# A nanobody against the strand face of a GIY-YIG protein

Let us begin with a histidine. It sat on a strand of our target, a GIY-YIG domain-containing protein, able both to form hydrogen bonds and to offer a flat ring to its neighbours. Around it lay glutamates, hydrophobic side chains and both ends of the chain.

Here is the target: MHYVYVLECADGSLYTGYTTDVERRVREHDAGEGAKYTRGRTPVELRHTEAYETKSAAMSREYEIKQFSRARKERLIE

And the starting nanobody: QVQLVESGGGLVQVGGSLRLSCVVSGSISSLNTMGWYRQAPGKRREMVADILVGGTAFYAGSVKGRFTISRDNAKKTSYLQMNNVKPEDTGVYYCRLSGPEVYWGQGTQVTVSS

The two are predicted to dock like this:
Amino acid sequence: MHYVYVLECADGSLYTGYTTDVERRVREHDAGEGAKYTRGRTPVELRHTEAYETKSAAMSREYEIKQFSRARKERLIE
Amino acid sequence: QVQLVESGGGLVQVGGSLRLSCVVSGSISSLNTMGWYRQAPGKRREMVADILVGGTAFYAGSVKGRFTISRDNAKKTSYLQMNNVKPEDTGVYYCRLSGPEVYWGQGTQVTVSS
């Protein structure tokens, strides 16, 4: 299963990513080992997930969400 | 059209247990994440629990060890088992379906009394 996820960082910024294992990836971000963007912005909170049967569908959606304005992303995360 | 209907809310004594159910109707992918959120009077709505299609669950720190989320994909239903409830668990509980579109239920009231 392929996931797109949205995290809220400690400074309130939002990070969108792709993974096959959401629990592992969230732990990596919290440890400062996830992404350059989230390093120094921990702890992170998982705010949104979407599941896809293919990597290509998940990555296409990840790209789409990365293009959203902050306001649009907020409708996904509530 | 997709509808989410919560049930099982009500009055429960401190330390007691309650089980909430959320049934999804309509044409929707079985891949959606199912979740439970709550809103207390005068507070913002907060995440309580999420469960992914694969069965991995995430919990707010305030409910870990007391609440358990589960799902039945065949019935399009999620459950929130609330054990050892506390006064701060009082609020309106909403089920949420997370995917490309986000869907919310109408909410079910949970009131914890001493």
């Amino acid at each position: 299963m392929h996931y797109v996820y949205v995290l809220e960082c400690a400074d309130g910024s939002l990070y969108t990513g792709y993974t096959t294992d959401v629990e592992r990836r969230v732990r990596e971000h919290d440890a400062g080992e996830g992404a350059k963007y989230t390093r120094g912005r921990t702890p992170v909170e998982l705010r949104h997930t979407e599941a896809y049967e293919t990597k290509s569908a998940a990555m296409s959606r990840e790209y789409e969400i990365k293009q959203f304005s902050r306001a649009r992303k907020e409708r996904l995360i509530e | 059209q997709v509808q989410l209907v919560e049930s099982g809310g009500g009055l429960v004594q401190v330390g007691g247990s309650l089980r909430l159910s959320c049934v999804v109707s309509g044409s929707i992918s079985s891949l959606n994440t199912m979740g439970w959120y709550r809103q207390a009077p005068g507070k913002r709505r907060e995440m309580v629990a999420d469960i992914l299609v694969g069965g991995t669950a995430f919990y707010a720190g305030s409910v870990k060890g007391r609440f358990t989320i589960s799902r039945d994909n065949a019935k399009k239903t999620s459950y929130l088992q609330m054990n050892n409830v506390k006064p701060e668990d009082t609020g309106v509980y909403y089920c949420r379906l997370s995917g490309p579109e986000v869907y919310w239920g109408q909410g079910t009231q949970v009131t914890v009394s001493s």

No assay was run: every structure and outcome here was predicted by computer. Each design was built on the best design so far and compared with it. Changes always refer to the nanobody, and numbering is sequential along each chain, with no antibody scheme.

## CDR3 and its neighbours along the histidine strand

The first design combined G54S in CDR2 with G99W in CDR3, and was expected to reduce affinity sharply. The glycines had only grazed the target, G54 at Y3 and G99 along H48, T49 and E50. With side chains added, the model could no longer place the nanobody reliably. Glycine may have been needed for close approach, though we could not tell at which position.

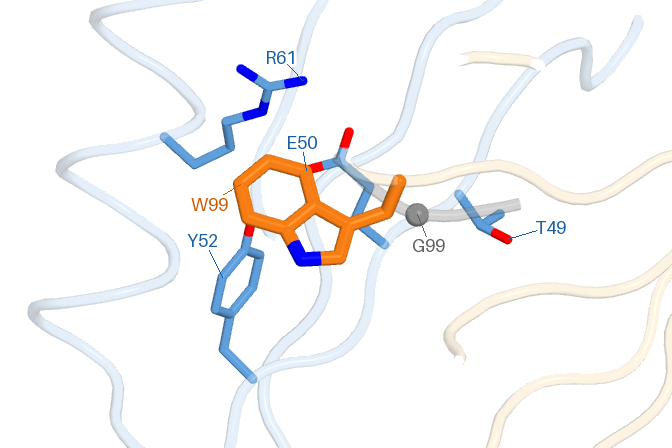
G99W beside target T49, E50, Y52 and R61, with the old side chain in gray, the new one in orange and target residues in blue. In every panel, a dashed line is a polar contact in that particular model; the description keeps to bonds found in a majority of the models.

Next came R96L in CDR3, also expected to reduce affinity greatly. The arginine had hydrogen-bonded to the backbone of target L76, near the C-terminus. Leucine's side chain cannot donate that bond, which plausibly explained why no dependable complex emerged.

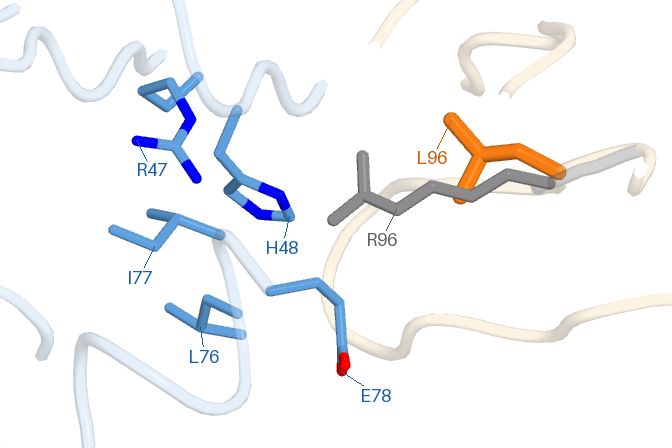
R96L overlaid on the earlier pose, with target R47, H48, L76, I77 and E78.

Pairing G54M with P100A gave another large predicted loss. G54 had skimmed target Y3, while P100 in CDR3 had rested against target E50. Added bulk at the first or a looser loop at the second might have left the binding arrangement as uncertain as it was.

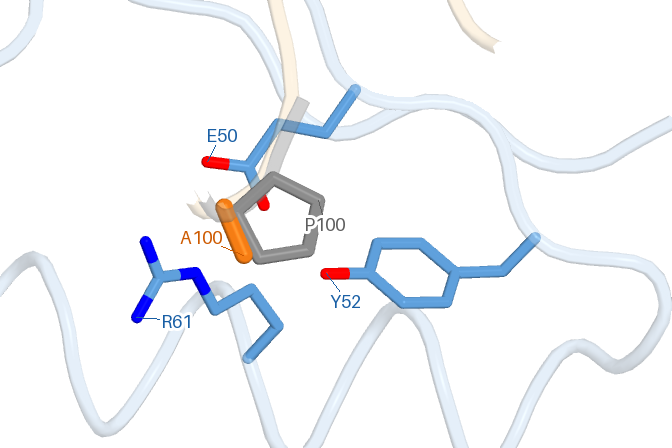
P100A near target E50, Y52 and R61.

L31Y in CDR1, together with G99E, was expected to weaken binding severely. L31 had nestled against target M1 and A51, and the variant found no settled position. Tyrosine may have been too large, or the new glutamate too near target E50.

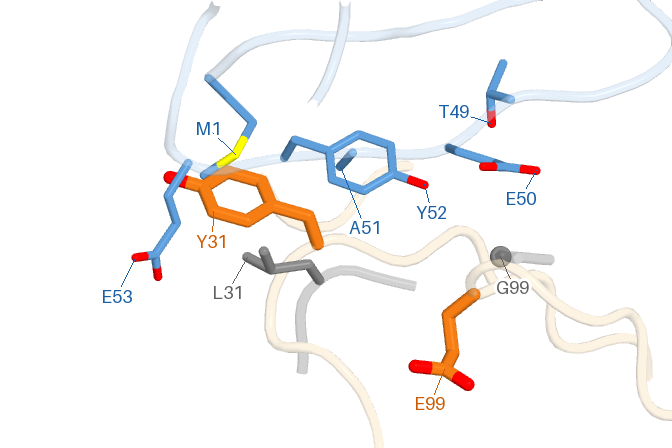
L31Y and G99E overlaid on the earlier pose, with target M1 and T49 through E53.

With R96Y and S98Y, predicted affinity fell steeply. Besides the bond from R96 to target L76, this disturbed S98, which had hydrogen-bonded to target H48 and the backbone of T49. The model offered no trustworthy complex, perhaps because rigid rings could not reproduce those polar contacts.

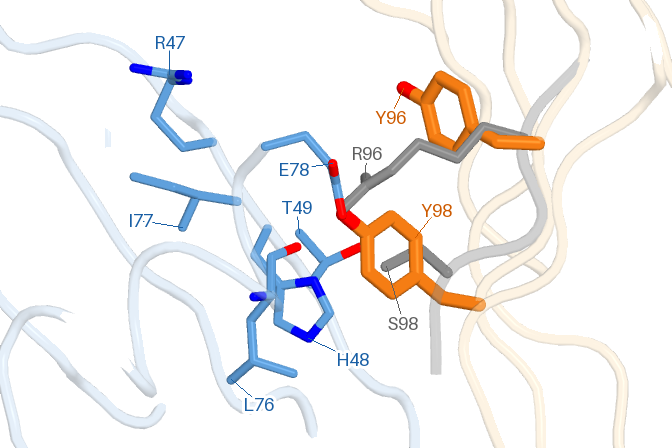
R96Y and S98Y overlaid on the earlier pose, with target R47, H48, T49, L76, I77 and E78.

## The hydrophobic contacts of CDR1 and CDR2

F58Y in CDR2 added just a hydroxyl, yet was expected to reduce affinity drastically. The phenylalanine had lain against target V22 and E23 on a helix, and L46 on a strand. Tyrosine gave no convincing placement, suggesting little room for a longer, more polar ring.

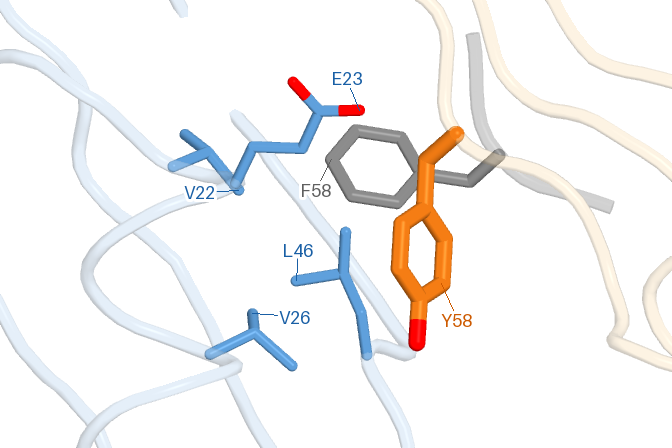
F58Y among target V22, E23, V26 and L46.

L31I with G99A likewise brought a large expected reduction. The design moved a branch in the side chain touching target M1 and A51, and added a methyl beside the histidine strand. Either small change might have spoiled a close fit, since the complex became unreliable.

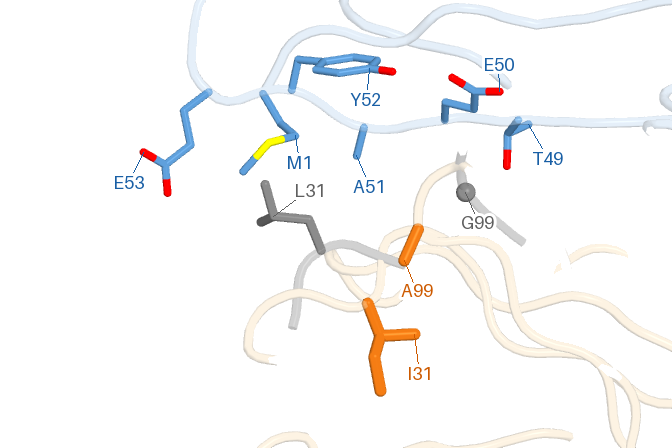
L31I and G99A overlaid on the earlier pose, with target M1 and T49 through E53.

The design carrying L52I and G99D was predicted to bind far more weakly. L52 in CDR2 had bridged target Y3, V22 and T49. Isoleucine altered that shape and aspartate brought charge toward target E50, but without a credible structure these remained guesses.

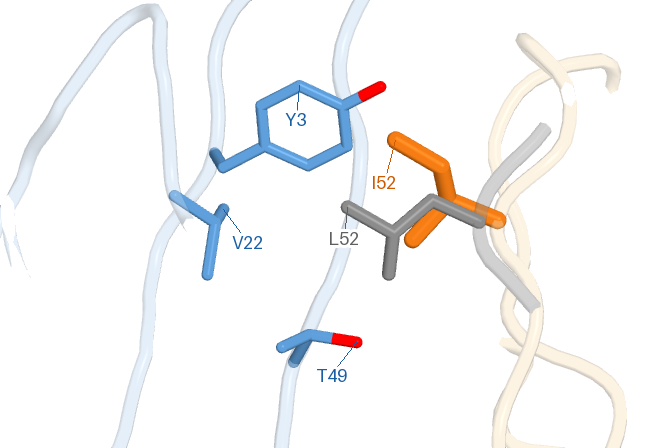
L52I overlaid on the earlier pose, with target Y3, V22 and T49.

V53M plus S98N was also expected to reduce affinity heavily. V53 in CDR2 had touched target M1, and S98 had bonded to target H48 and T49. Both replacements were longer, and the nanobody's position became too uncertain to read new contacts.

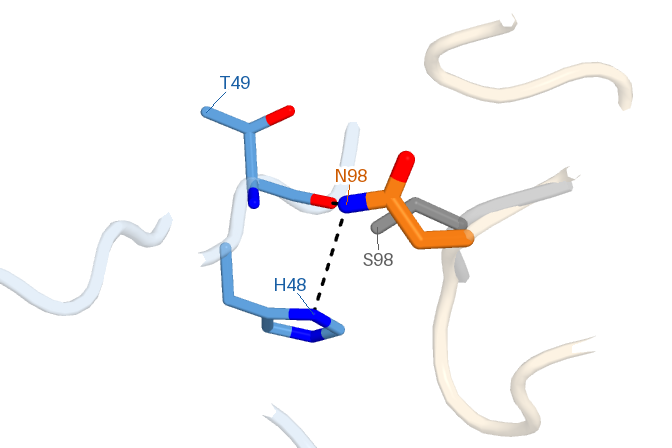
S98N beside target H48 and T49.

V53A alone was expected to reduce affinity, though less dramatically. Alanine kept no consistent contact where valine had met target M1, so it was probably too short. The starting nanobody was still the best design so far.

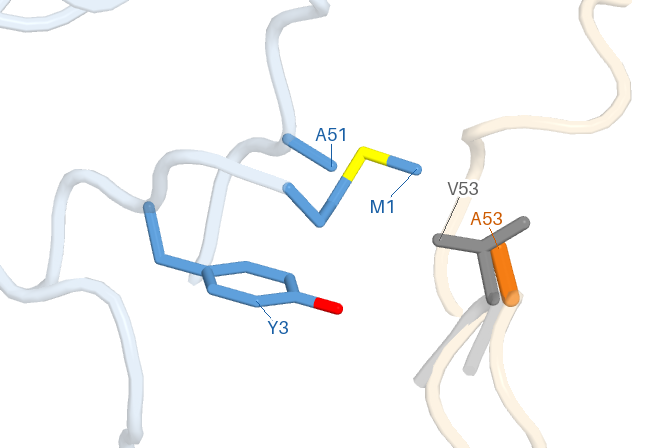
V53A near target M1, Y3 and A51.

Then F58V was expected to enhance affinity, and became the best design so far. Valine still met target E23 and L46 but gave up V22, and nanobody L52 lost target T49. In the framework, however, Y37 gained a hydrogen bond to the backbone of target R47, and R44 gained a salt bridge to target E8, despite nearing the like-charged R47. The smaller side chain may have let the framework settle closer.

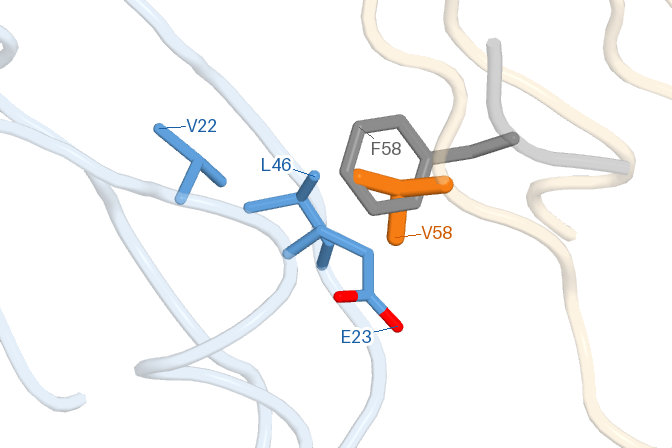
F58V against target V22, E23 and L46.

## Across the face, from L46 to the charged helix

Adding D50T and P100R was expected to enhance affinity further, and both were carried forward. In CDR2, D50 had scarcely reached target L46, whereas threonine sat against it, an uncharged and likely better neighbour for leucine. R100 traded proline's contact with target E50 for a salt bridge to E64, and lay along target R61 despite their shared charge.

Elsewhere, nanobody L31 reached target E53 and the V53 backbone bonded to target Y3, while nanobody M47 left target L46. Neither change could claim the gain alone.

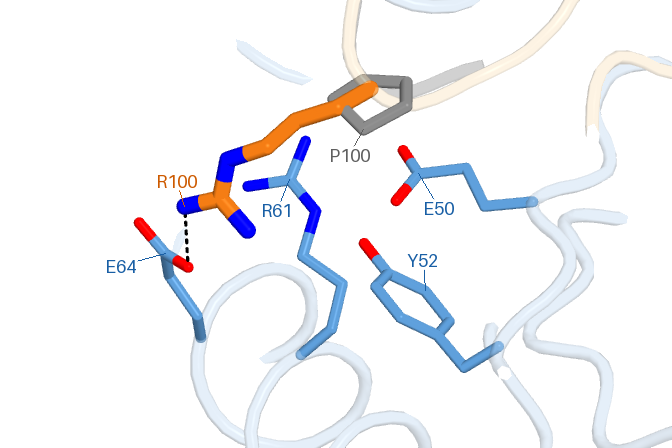
P100R with target E50, Y52, R61 and E64.

L52F with V102S was expected to leave affinity essentially unchanged, and was not kept. Phenylalanine extended leucine's contacts from target Y3 and V22 to L46 and T49. In CDR3, V102 had brushed target H48 and L76, and serine brushed only H48. Nanobody R100 gained a hydrogen bond to target Y52, while T56 lost target E23. Gains and losses may have cancelled.

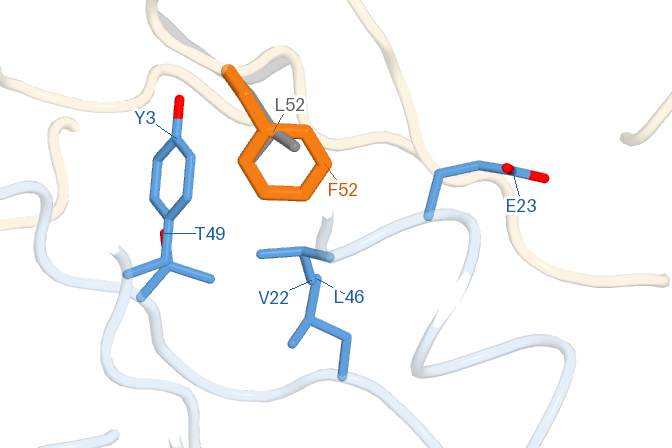
L52F among target Y3, V22, E23, L46 and T49.

T33V with S98D was expected to enhance affinity, giving a new best design so far. In CDR1, valine replaced a hydrogen bond to target T49 with nonpolar contact. Aspartate kept serine's bond to the T49 backbone, and now leaned on target H48 instead of bonding to it. Nanobody V58 also reached target V22, and R96 gained contact and a backbone hydrogen bond with target I77. The benefit may have come from a snugger overall fit, and belonged to the pair.

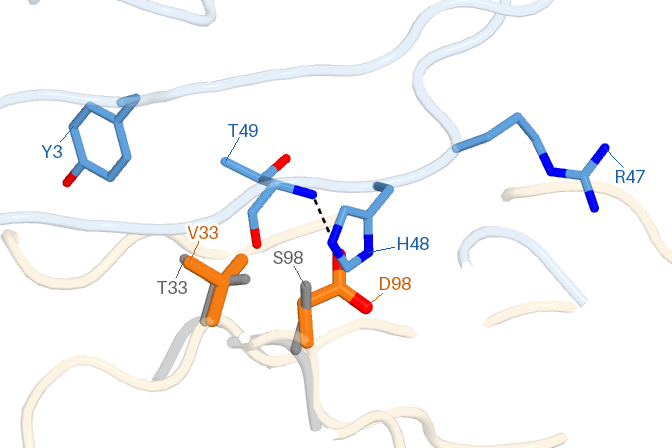
T33V and S98D beside target Y3, R47, H48 and T49.

On that background, L31V with R100G was expected to reduce affinity markedly. L31 had spanned target M1, A51 and E53, and R100 had engaged target Y52, R61 and E64. Shortening both presumably removed too much support, and no reliable complex remained.

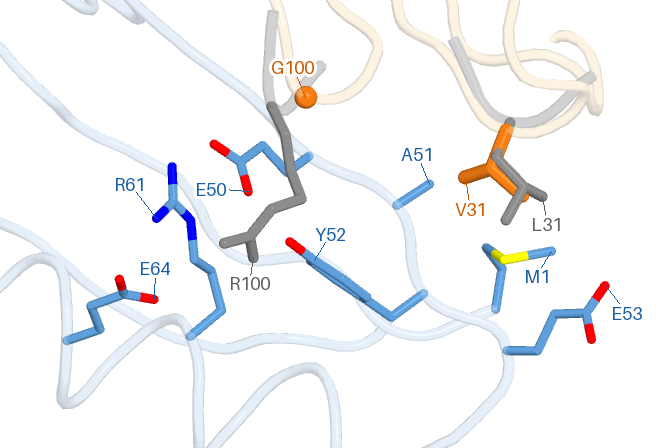
L31V and R100G overlaid on the earlier pose, with target M1, E50 through E53, R61 and E64.

V58F with R100P restored two starting residues, and was expected to reduce affinity greatly. Phenylalanine touched target V22 and E23 but missed L46. Proline returned to target E50, giving up arginine's contacts with Y52, R61 and E64. Nanobody L31 also lost target M1 and E53, and T50 lost target L46, suggesting that the fit had loosened broadly.

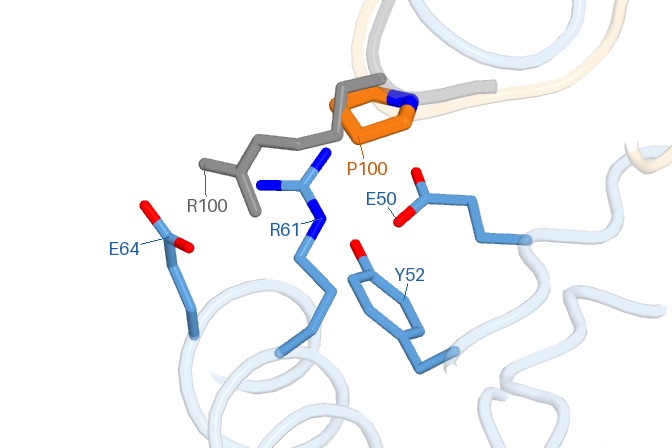
R100P near target E50, Y52, R61 and E64.

## What this target wants

The best design overall carried T33V, D50T, F58V, S98D and P100R. Its modelled interface was confident, and it was expected to enhance affinity greatly over the start.

Its sequence: QVQLVESGGGLVQVGGSLRLSCVVSGSISSLNVMGWYRQAPGKRREMVATILVGGTAVYAGSVKGRFTISRDNAKKTSYLQMNNVKPEDTGVYYCRLDGREVYWGQGTQVTVSS

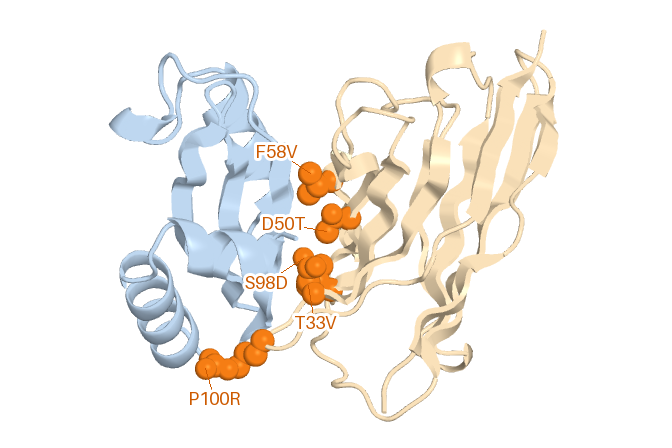
The whole final complex, with the target in pale blue, the nanobody in pale orange and side chains that differ from the start as orange spheres.

The predictions favored an arginine at each side of CDR3. R96 bonded to target H48 and the backbone of R47 and L76 through E78, while R100 reached target Y52 and E64. Between them, D98 and G99 lay close along the histidine strand. Framework Y37, R44, M47 and W104 added polar contacts with the target's strands and C-terminus.

Elsewhere they favored modest, uncharged side chains: L31 and V53 toward the target's N-terminus, V33 on target T49, T50 on L46, leucine or possibly phenylalanine at 52 against Y3 and V22, and valine at 58 between helix and strand.

They argued against replacing R96, putting an aromatic ring at 58 or trimming 53 to alanine. Every design that altered G54, G99 or L31 also fared poorly, but always alongside another change, so keeping those residues was the cautious reading rather than a demonstrated need.